# Nanobody variants against a gp18 domain-containing protein

The target was the cyanophage baseplate Pam3 plug gp18 domain-containing protein from Commensalibacter.

Target sequence: MQLIQISPIEAQQFILTLEGMDYRFRLLDRGNVGVFLDVYYGAVPLLTGILCLDRVRLIRSAYLEFPGDLMFVDQQGFNHPSYKDFGNRYLLYYLESGIDDGIGI

Starting nanobody, numbered sequentially along the chain: QLQLVESGGGLVQAGGSMRLSCAASGFTSIIFMGWHRQAPGKQRELVAKIGTRITIYDDSVKGRFTISRDNTKNTVYLQMNSLKVEDTAVYYCAAYRFRGPVLYPYWGQGTQVTVSS

All structures, and all verdicts on whether a mutation strengthened, weakened or preserved binding, were computed rather than measured.

1. The first candidate changed the starting nanobody, the initial baseline, from R to S at position 53 in CDR2 and Y to R at position 96 in CDR3. Predicted affinity was far lower. Binder R53 had formed a salt bridge with target E96, and binder Y96 had grazed target R55, but the candidate could not be placed reliably. Losing the bridge and bringing two arginines together were both plausible causes.

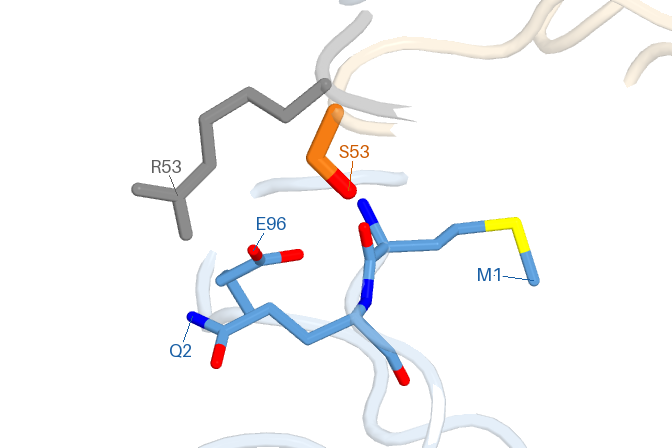
R to S at position 53, overlaid on the baseline's pose near target M1, Q2 and E96, with the old side chain gray, the new one orange and target residues blue. Dashes in these pictures mark polar contacts in a single prediction; the text counts only contacts that most of the models share.

2. The mutations I to L at position 31 in CDR1 and Y to E at position 96 were together predicted to be helpful, and this candidate became the baseline. Binder L31 kept the contact with target M1 but not that with I99. Binder E96 formed a salt bridge with target R55, which the tyrosine had only brushed, and binder I30 gained a backbone hydrogen bond with target I103. The new charge pair seemed the likeliest contributor, although neither mutation was made alone.

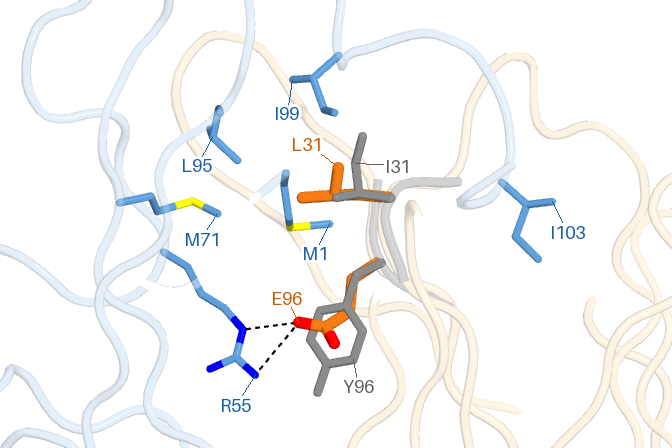
I to L at position 31 and Y to E at position 96, with target M1, R55, I99 and I103.

3. With P to D at position 105 in CDR3, the nanobody was predicted to bind far worse. The proline had rested against target F78, and no dependable complex emerged without it. A carboxylate was probably a poor substitute for a rigid, nonpolar ring beside an aromatic side chain.

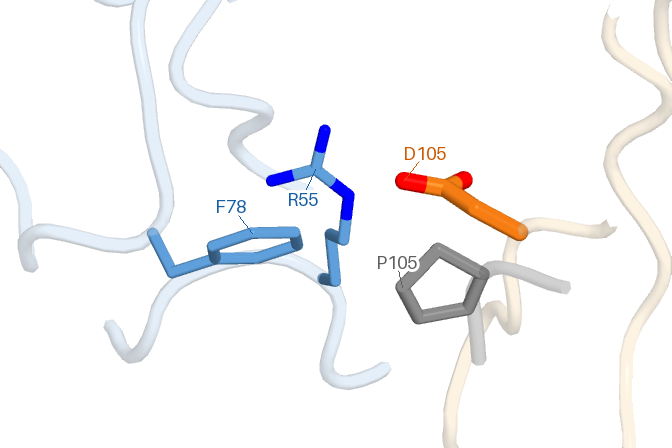
P to D at position 105, with target R55 and F78.

4. This candidate combined T to Q at position 28 in CDR1 with E to N at position 96. Its predicted affinity was much lower, and its binding mode was uncertain. Binder T28 had made no consistent contact, so suspicion fell mainly on position 96, where a neutral amide could not reproduce the salt bridge to target R55.

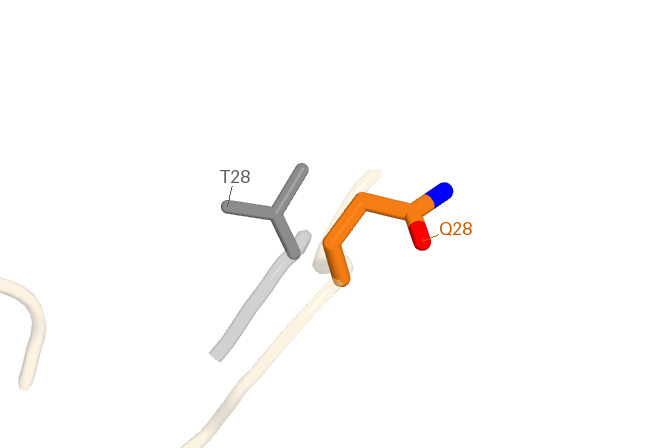
T to Q at position 28, overlaid on the baseline's pose, with no target residue near enough to draw.

5. Changing V to E at position 102 in CDR3 was predicted to be very harmful. The valine had made only glancing contact with target R55 and V56, and the candidate had no trustworthy placement. Such light contacts did not explain so large an effect, but a nearby arginine was evidently not enough to make an acid favorable.

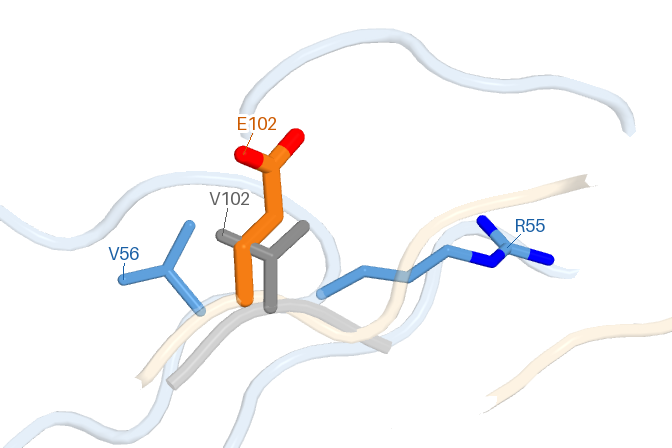
V to E at position 102, with target R55 and V56.

6. A candidate carrying L to F at position 31 and P to V at position 101 in CDR3 was predicted to bind worse. Binder F31 reached target L95 and I99 as well as M1. Binder V101 kept the backbone hydrogen bond to target R57 and the contact with R60, and added packing against R57. The hydrogen bond between binder I30 and target I103 disappeared. The added packing brought no net benefit, and the contacts did not reveal which mutation was responsible.

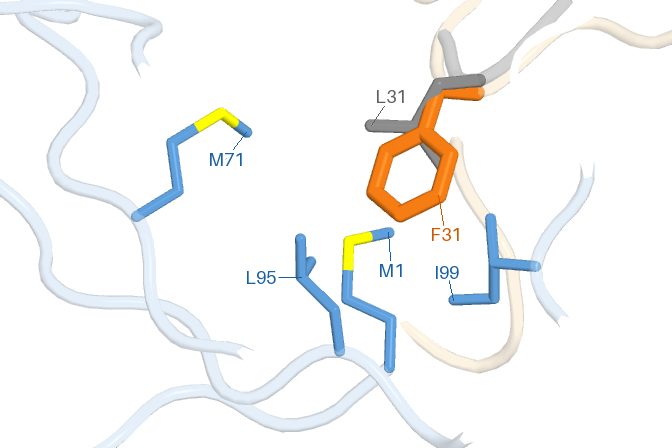
L to F at position 31, with target M1, M71, L95 and I99.

7. The mutation F to D at position 98 in CDR3 gave far lower predicted affinity. The phenyl ring had lain against target R57, M71 and L95, whereas the aspartate candidate could not be positioned with confidence. Despite the arginine, this patch appeared to need a large nonpolar partner for its methionine and leucine.

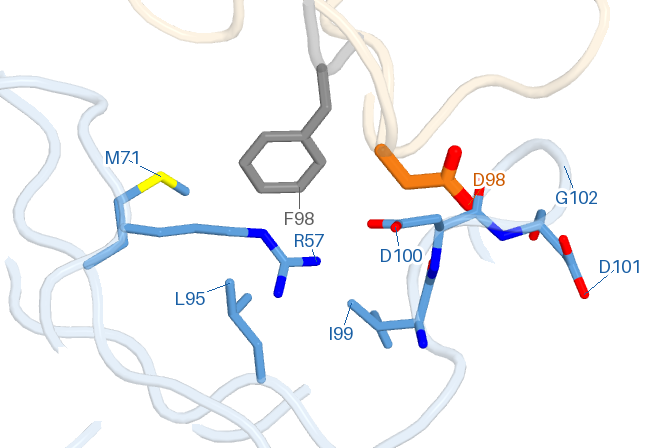
F to D at position 98, overlaid on the baseline's pose near target R57, M71 and L95.

8. Pairing G to W at position 51 in CDR2 with F to D at position 98 was predicted to be very harmful. Binder G51 had only skimmed target M1, and the double mutant yielded no reliable complex. The aspartate had already been damaging alone, so all that could be said of the tryptophan was that it did not compensate.

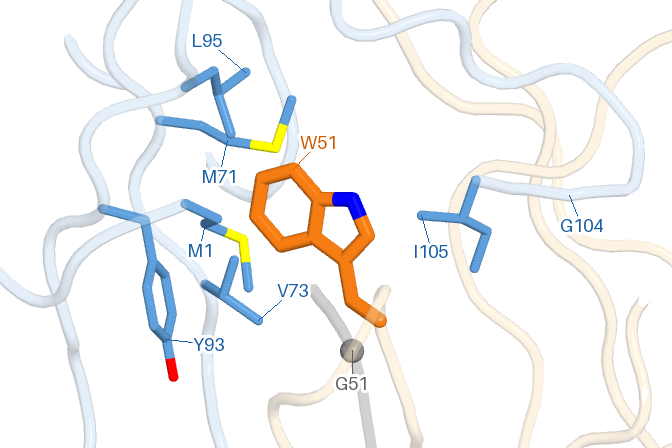
G to W at position 51, with target M1, M71, V73, Y93 and L95.

9. With F to P at position 98, the candidate was predicted to bind far worse, and its placement was unresolved. Proline, though nonpolar, was probably too small to span target R57, M71 and L95 as the phenylalanine had. Its constrained backbone may also have distorted CDR3.

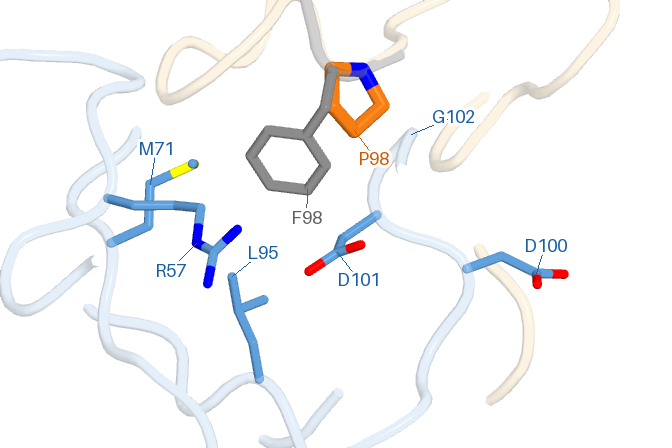
F to P at position 98, with target R57, M71 and L95.

10. After L to S at position 103 in CDR3, predicted affinity was much lower. The leucine had made a backbone-to-backbone hydrogen bond with target R55 while its side chain lay against R55 and M71. Serine could in principle make the same bond, yet no credible binding mode was found, suggesting that the hydrophobic side chain helped hold the loop in place.

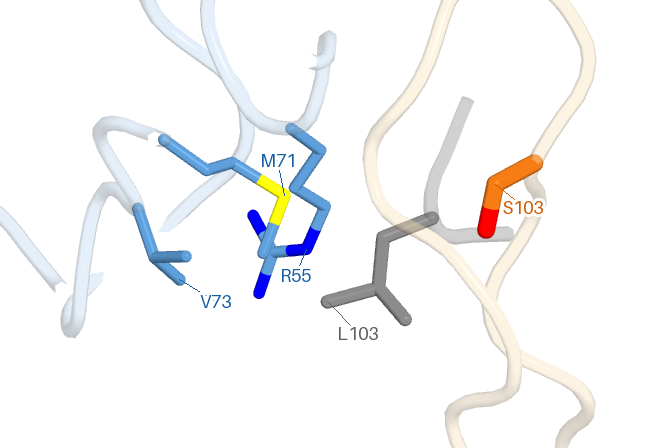
L to S at position 103, overlaid on the baseline's pose near target R55, M71 and V73.

11. The candidate with P to D at position 101 was predicted to bind better and became the baseline. Binder D101 retained the backbone hydrogen bond to target R57 and the contact with R60, and also leaned against R57. Valine had made the same contacts in candidate 6, alongside another mutation. The aspartate's charge plausibly suited these arginines, though no salt bridge was modelled. Elsewhere, binder S29 met target G102, and binder I30 lost its hydrogen bond to target I103.

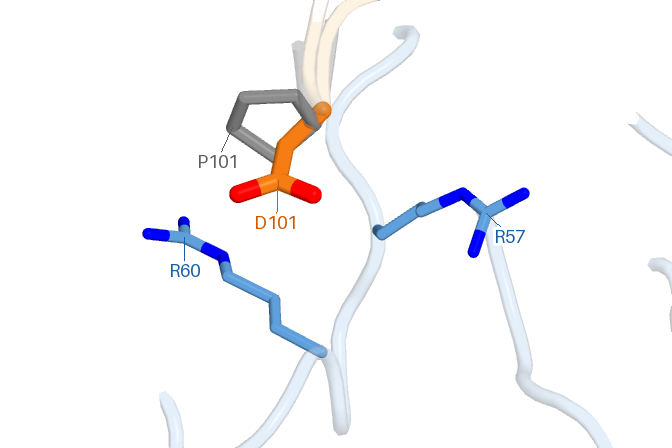
P to D at position 101, with target R57 and R60.

12. The mutations V to W at position 102 and L to W at position 103 were together predicted to be very harmful. The original residues had sat by target R55, V56 and M71, and the candidate could not be modelled convincingly there. Adjacent indole rings may have been too bulky for a stretch where the two backbones paired, but their separate effects were unknown.

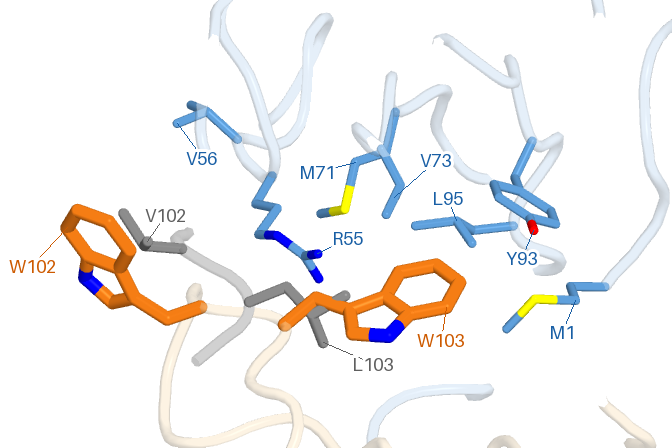
V to W at position 102 and L to W at position 103, with target R55, V56, M71 and V73.

13. Exchanging K to R at position 49 in CDR2 lowered predicted affinity. The lysine had hydrogen-bonded to target Q75 while lying near the like-charged target R55. Arginine kept that unfavorable proximity and lost the bond, which probably accounted for the decline. Binder I54 also gained a contact with target Q2, while binder S29 parted from target G102.

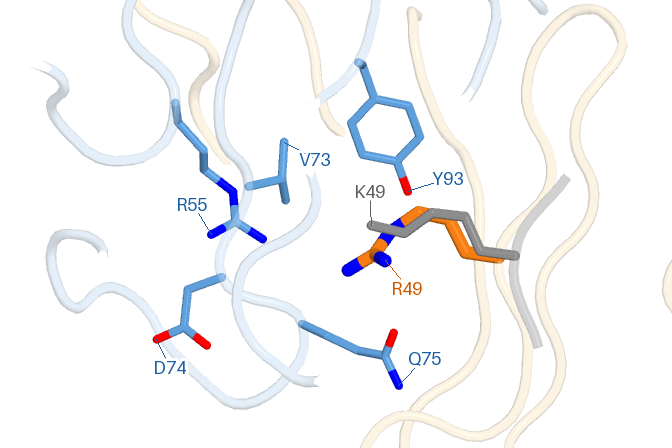
K to R at position 49, with target R55 and Q75.

14. This candidate carried L to Y at position 31 and E to W at position 96. It was predicted to bind far worse and had no well-defined placement. In the current baseline, binder L31 nestled among target M1, L95 and I99, and binder E96 paired with target R55. Tryptophan removed that charge pairing, and either aromatic ring could have crowded the interface.

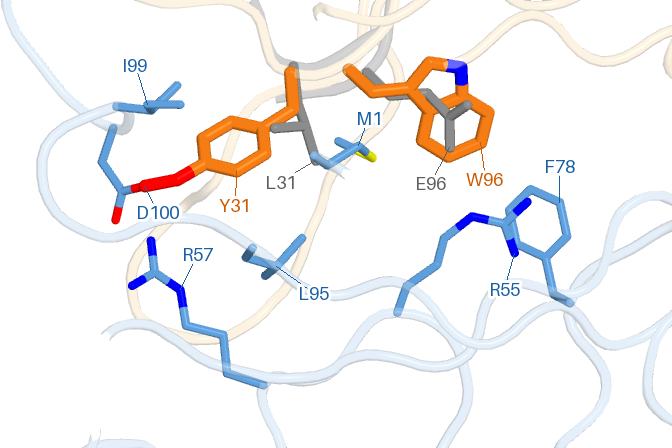
L to Y at position 31 and E to W at position 96, with target M1, R55, L95 and I99.

15. For F to Q at position 98, predicted affinity was far lower. The baseline's phenylalanine touched target R57, M71, L95 and D100, of which glutamine kept only R57. Binder M33 and R69 picked up contacts with target I103, and binder S29 lost target G102. Together with the aspartate and proline results, this pointed to coverage of target M71 and L95 as the ring's main contribution.

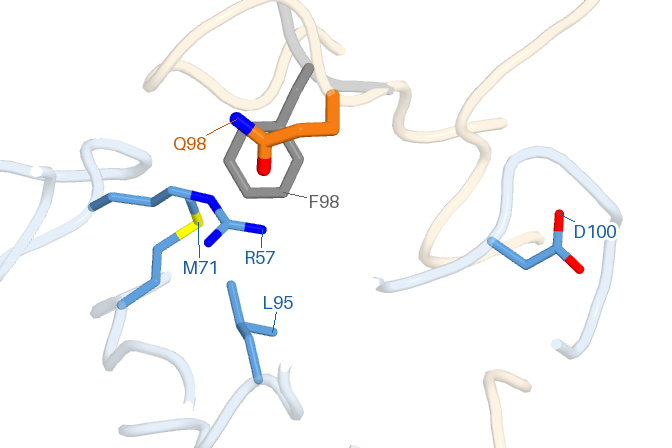
F to Q at position 98, with target R57, M71, L95 and D100.

16. The single mutation E to I at position 96 was predicted to be very harmful. Isoleucine could not form the salt bridge with target R55, and no reliable complex was obtained. This isolated the importance of position 96. The starting tyrosine had supported a complex without that bridge, however, so isoleucine's branched shape may also have mattered.

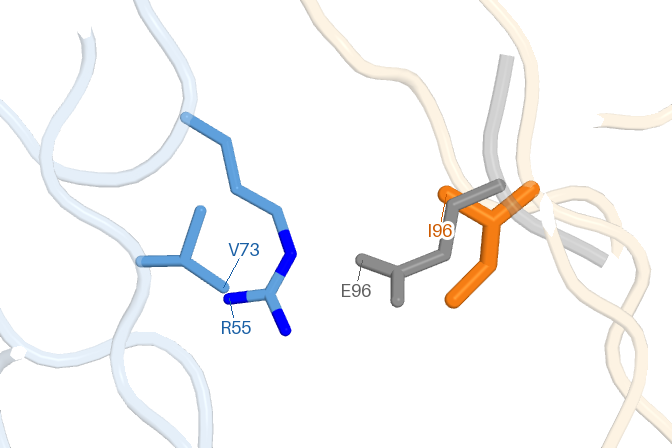
E to I at position 96, with target R55 and V73.

17. With I to L at position 56 in CDR2, predicted affinity was higher, and the mutation was carried into the baseline. Both isomers lay against target Y93, and the only other change was that binder S29 no longer met target G102. The contacts did not explain the gain.

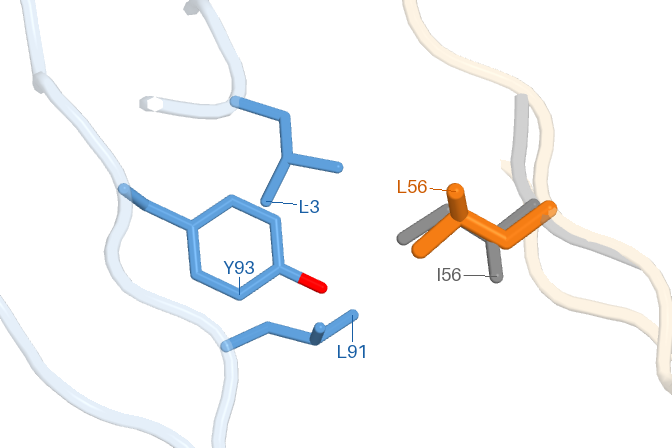
I to L at position 56, with target L3, L91 and Y93.

18. The mutation T to D at position 52 in CDR2 was predicted to be helpful and was kept. Binder D52 preserved the threonine's backbone hydrogen bond with target M1 and its contact with I99, and added a side-chain hydrogen bond to the M1 backbone. Binder I54 also reached target Q2. A closer hold on the target's N-terminus apparently outweighed the cost of placing an acid near target E96.

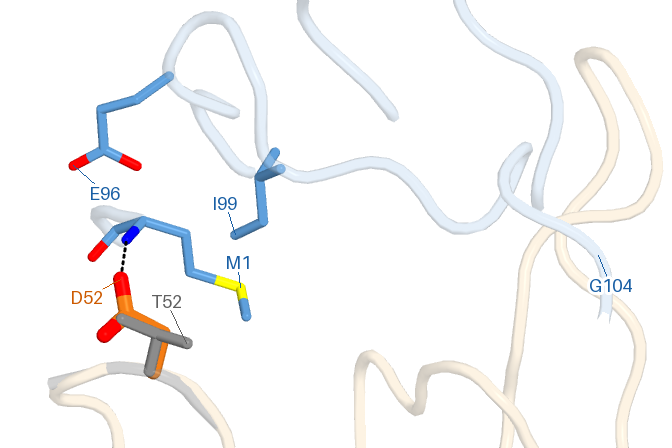
T to D at position 52, with target M1, E96 and I99.

Candidate 18 was the best overall, with a confidently modelled interface and far higher predicted affinity than the start. It carried I to L at position 31, T to D at position 52, I to L at position 56, Y to E at position 96 and P to D at position 101.

Final nanobody: QLQLVESGGGLVQAGGSMRLSCAASGFTSILFMGWHRQAPGKQRELVAKIGDRITLYDDSVKGRFTISRDNTKNTVYLQMNSLKVEDTAVYYCAAERFRGDVLYPYWGQGTQVTVSS

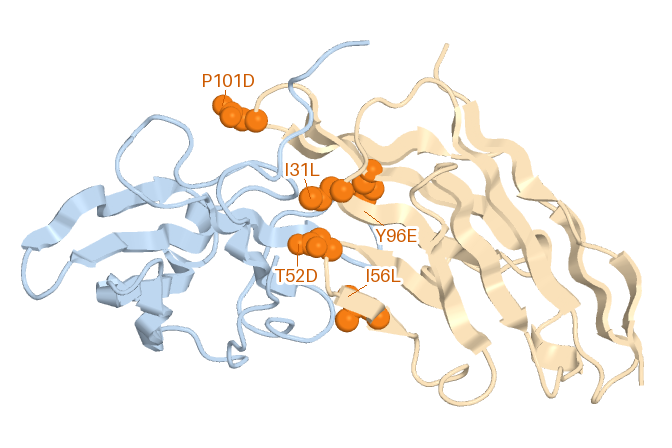
The whole final complex, with the target pale blue, the binder pale orange and side chains that differ from the start as orange spheres.

The predictions favored a CDR3 that combined nonpolar packing with well-placed acids. Binder F98 covered target M71 and L95, binder L103 lay against target R55 and M71, and binder P105 met target F78. Glutamate was preferred at binder position 96, opposite target R55, and aspartate at binder position 101, beside target R57 and R60. Backbone hydrogen bonds from binder positions 101 and 103 tied the loop to this basic stretch.

Around the target's N-terminus, the favored design placed binder L31, F32 and I54 against target M1, with binder D52 hydrogen-bonding to it and binder R53 bridging to target E96. Lysine was preferred to arginine at binder position 49. Leucine was preferred to isoleucine at binder position 56, although it was not among the final model's steady contacts.

The predictions argued against smaller or polar replacements at binder positions 98 and 103, acids at 102 and 105, and giving up the glutamate at 96. Every candidate that introduced an aromatic ring was also predicted to bind worse, though each carried two mutations, so the cost of bulk alone remained uncertain.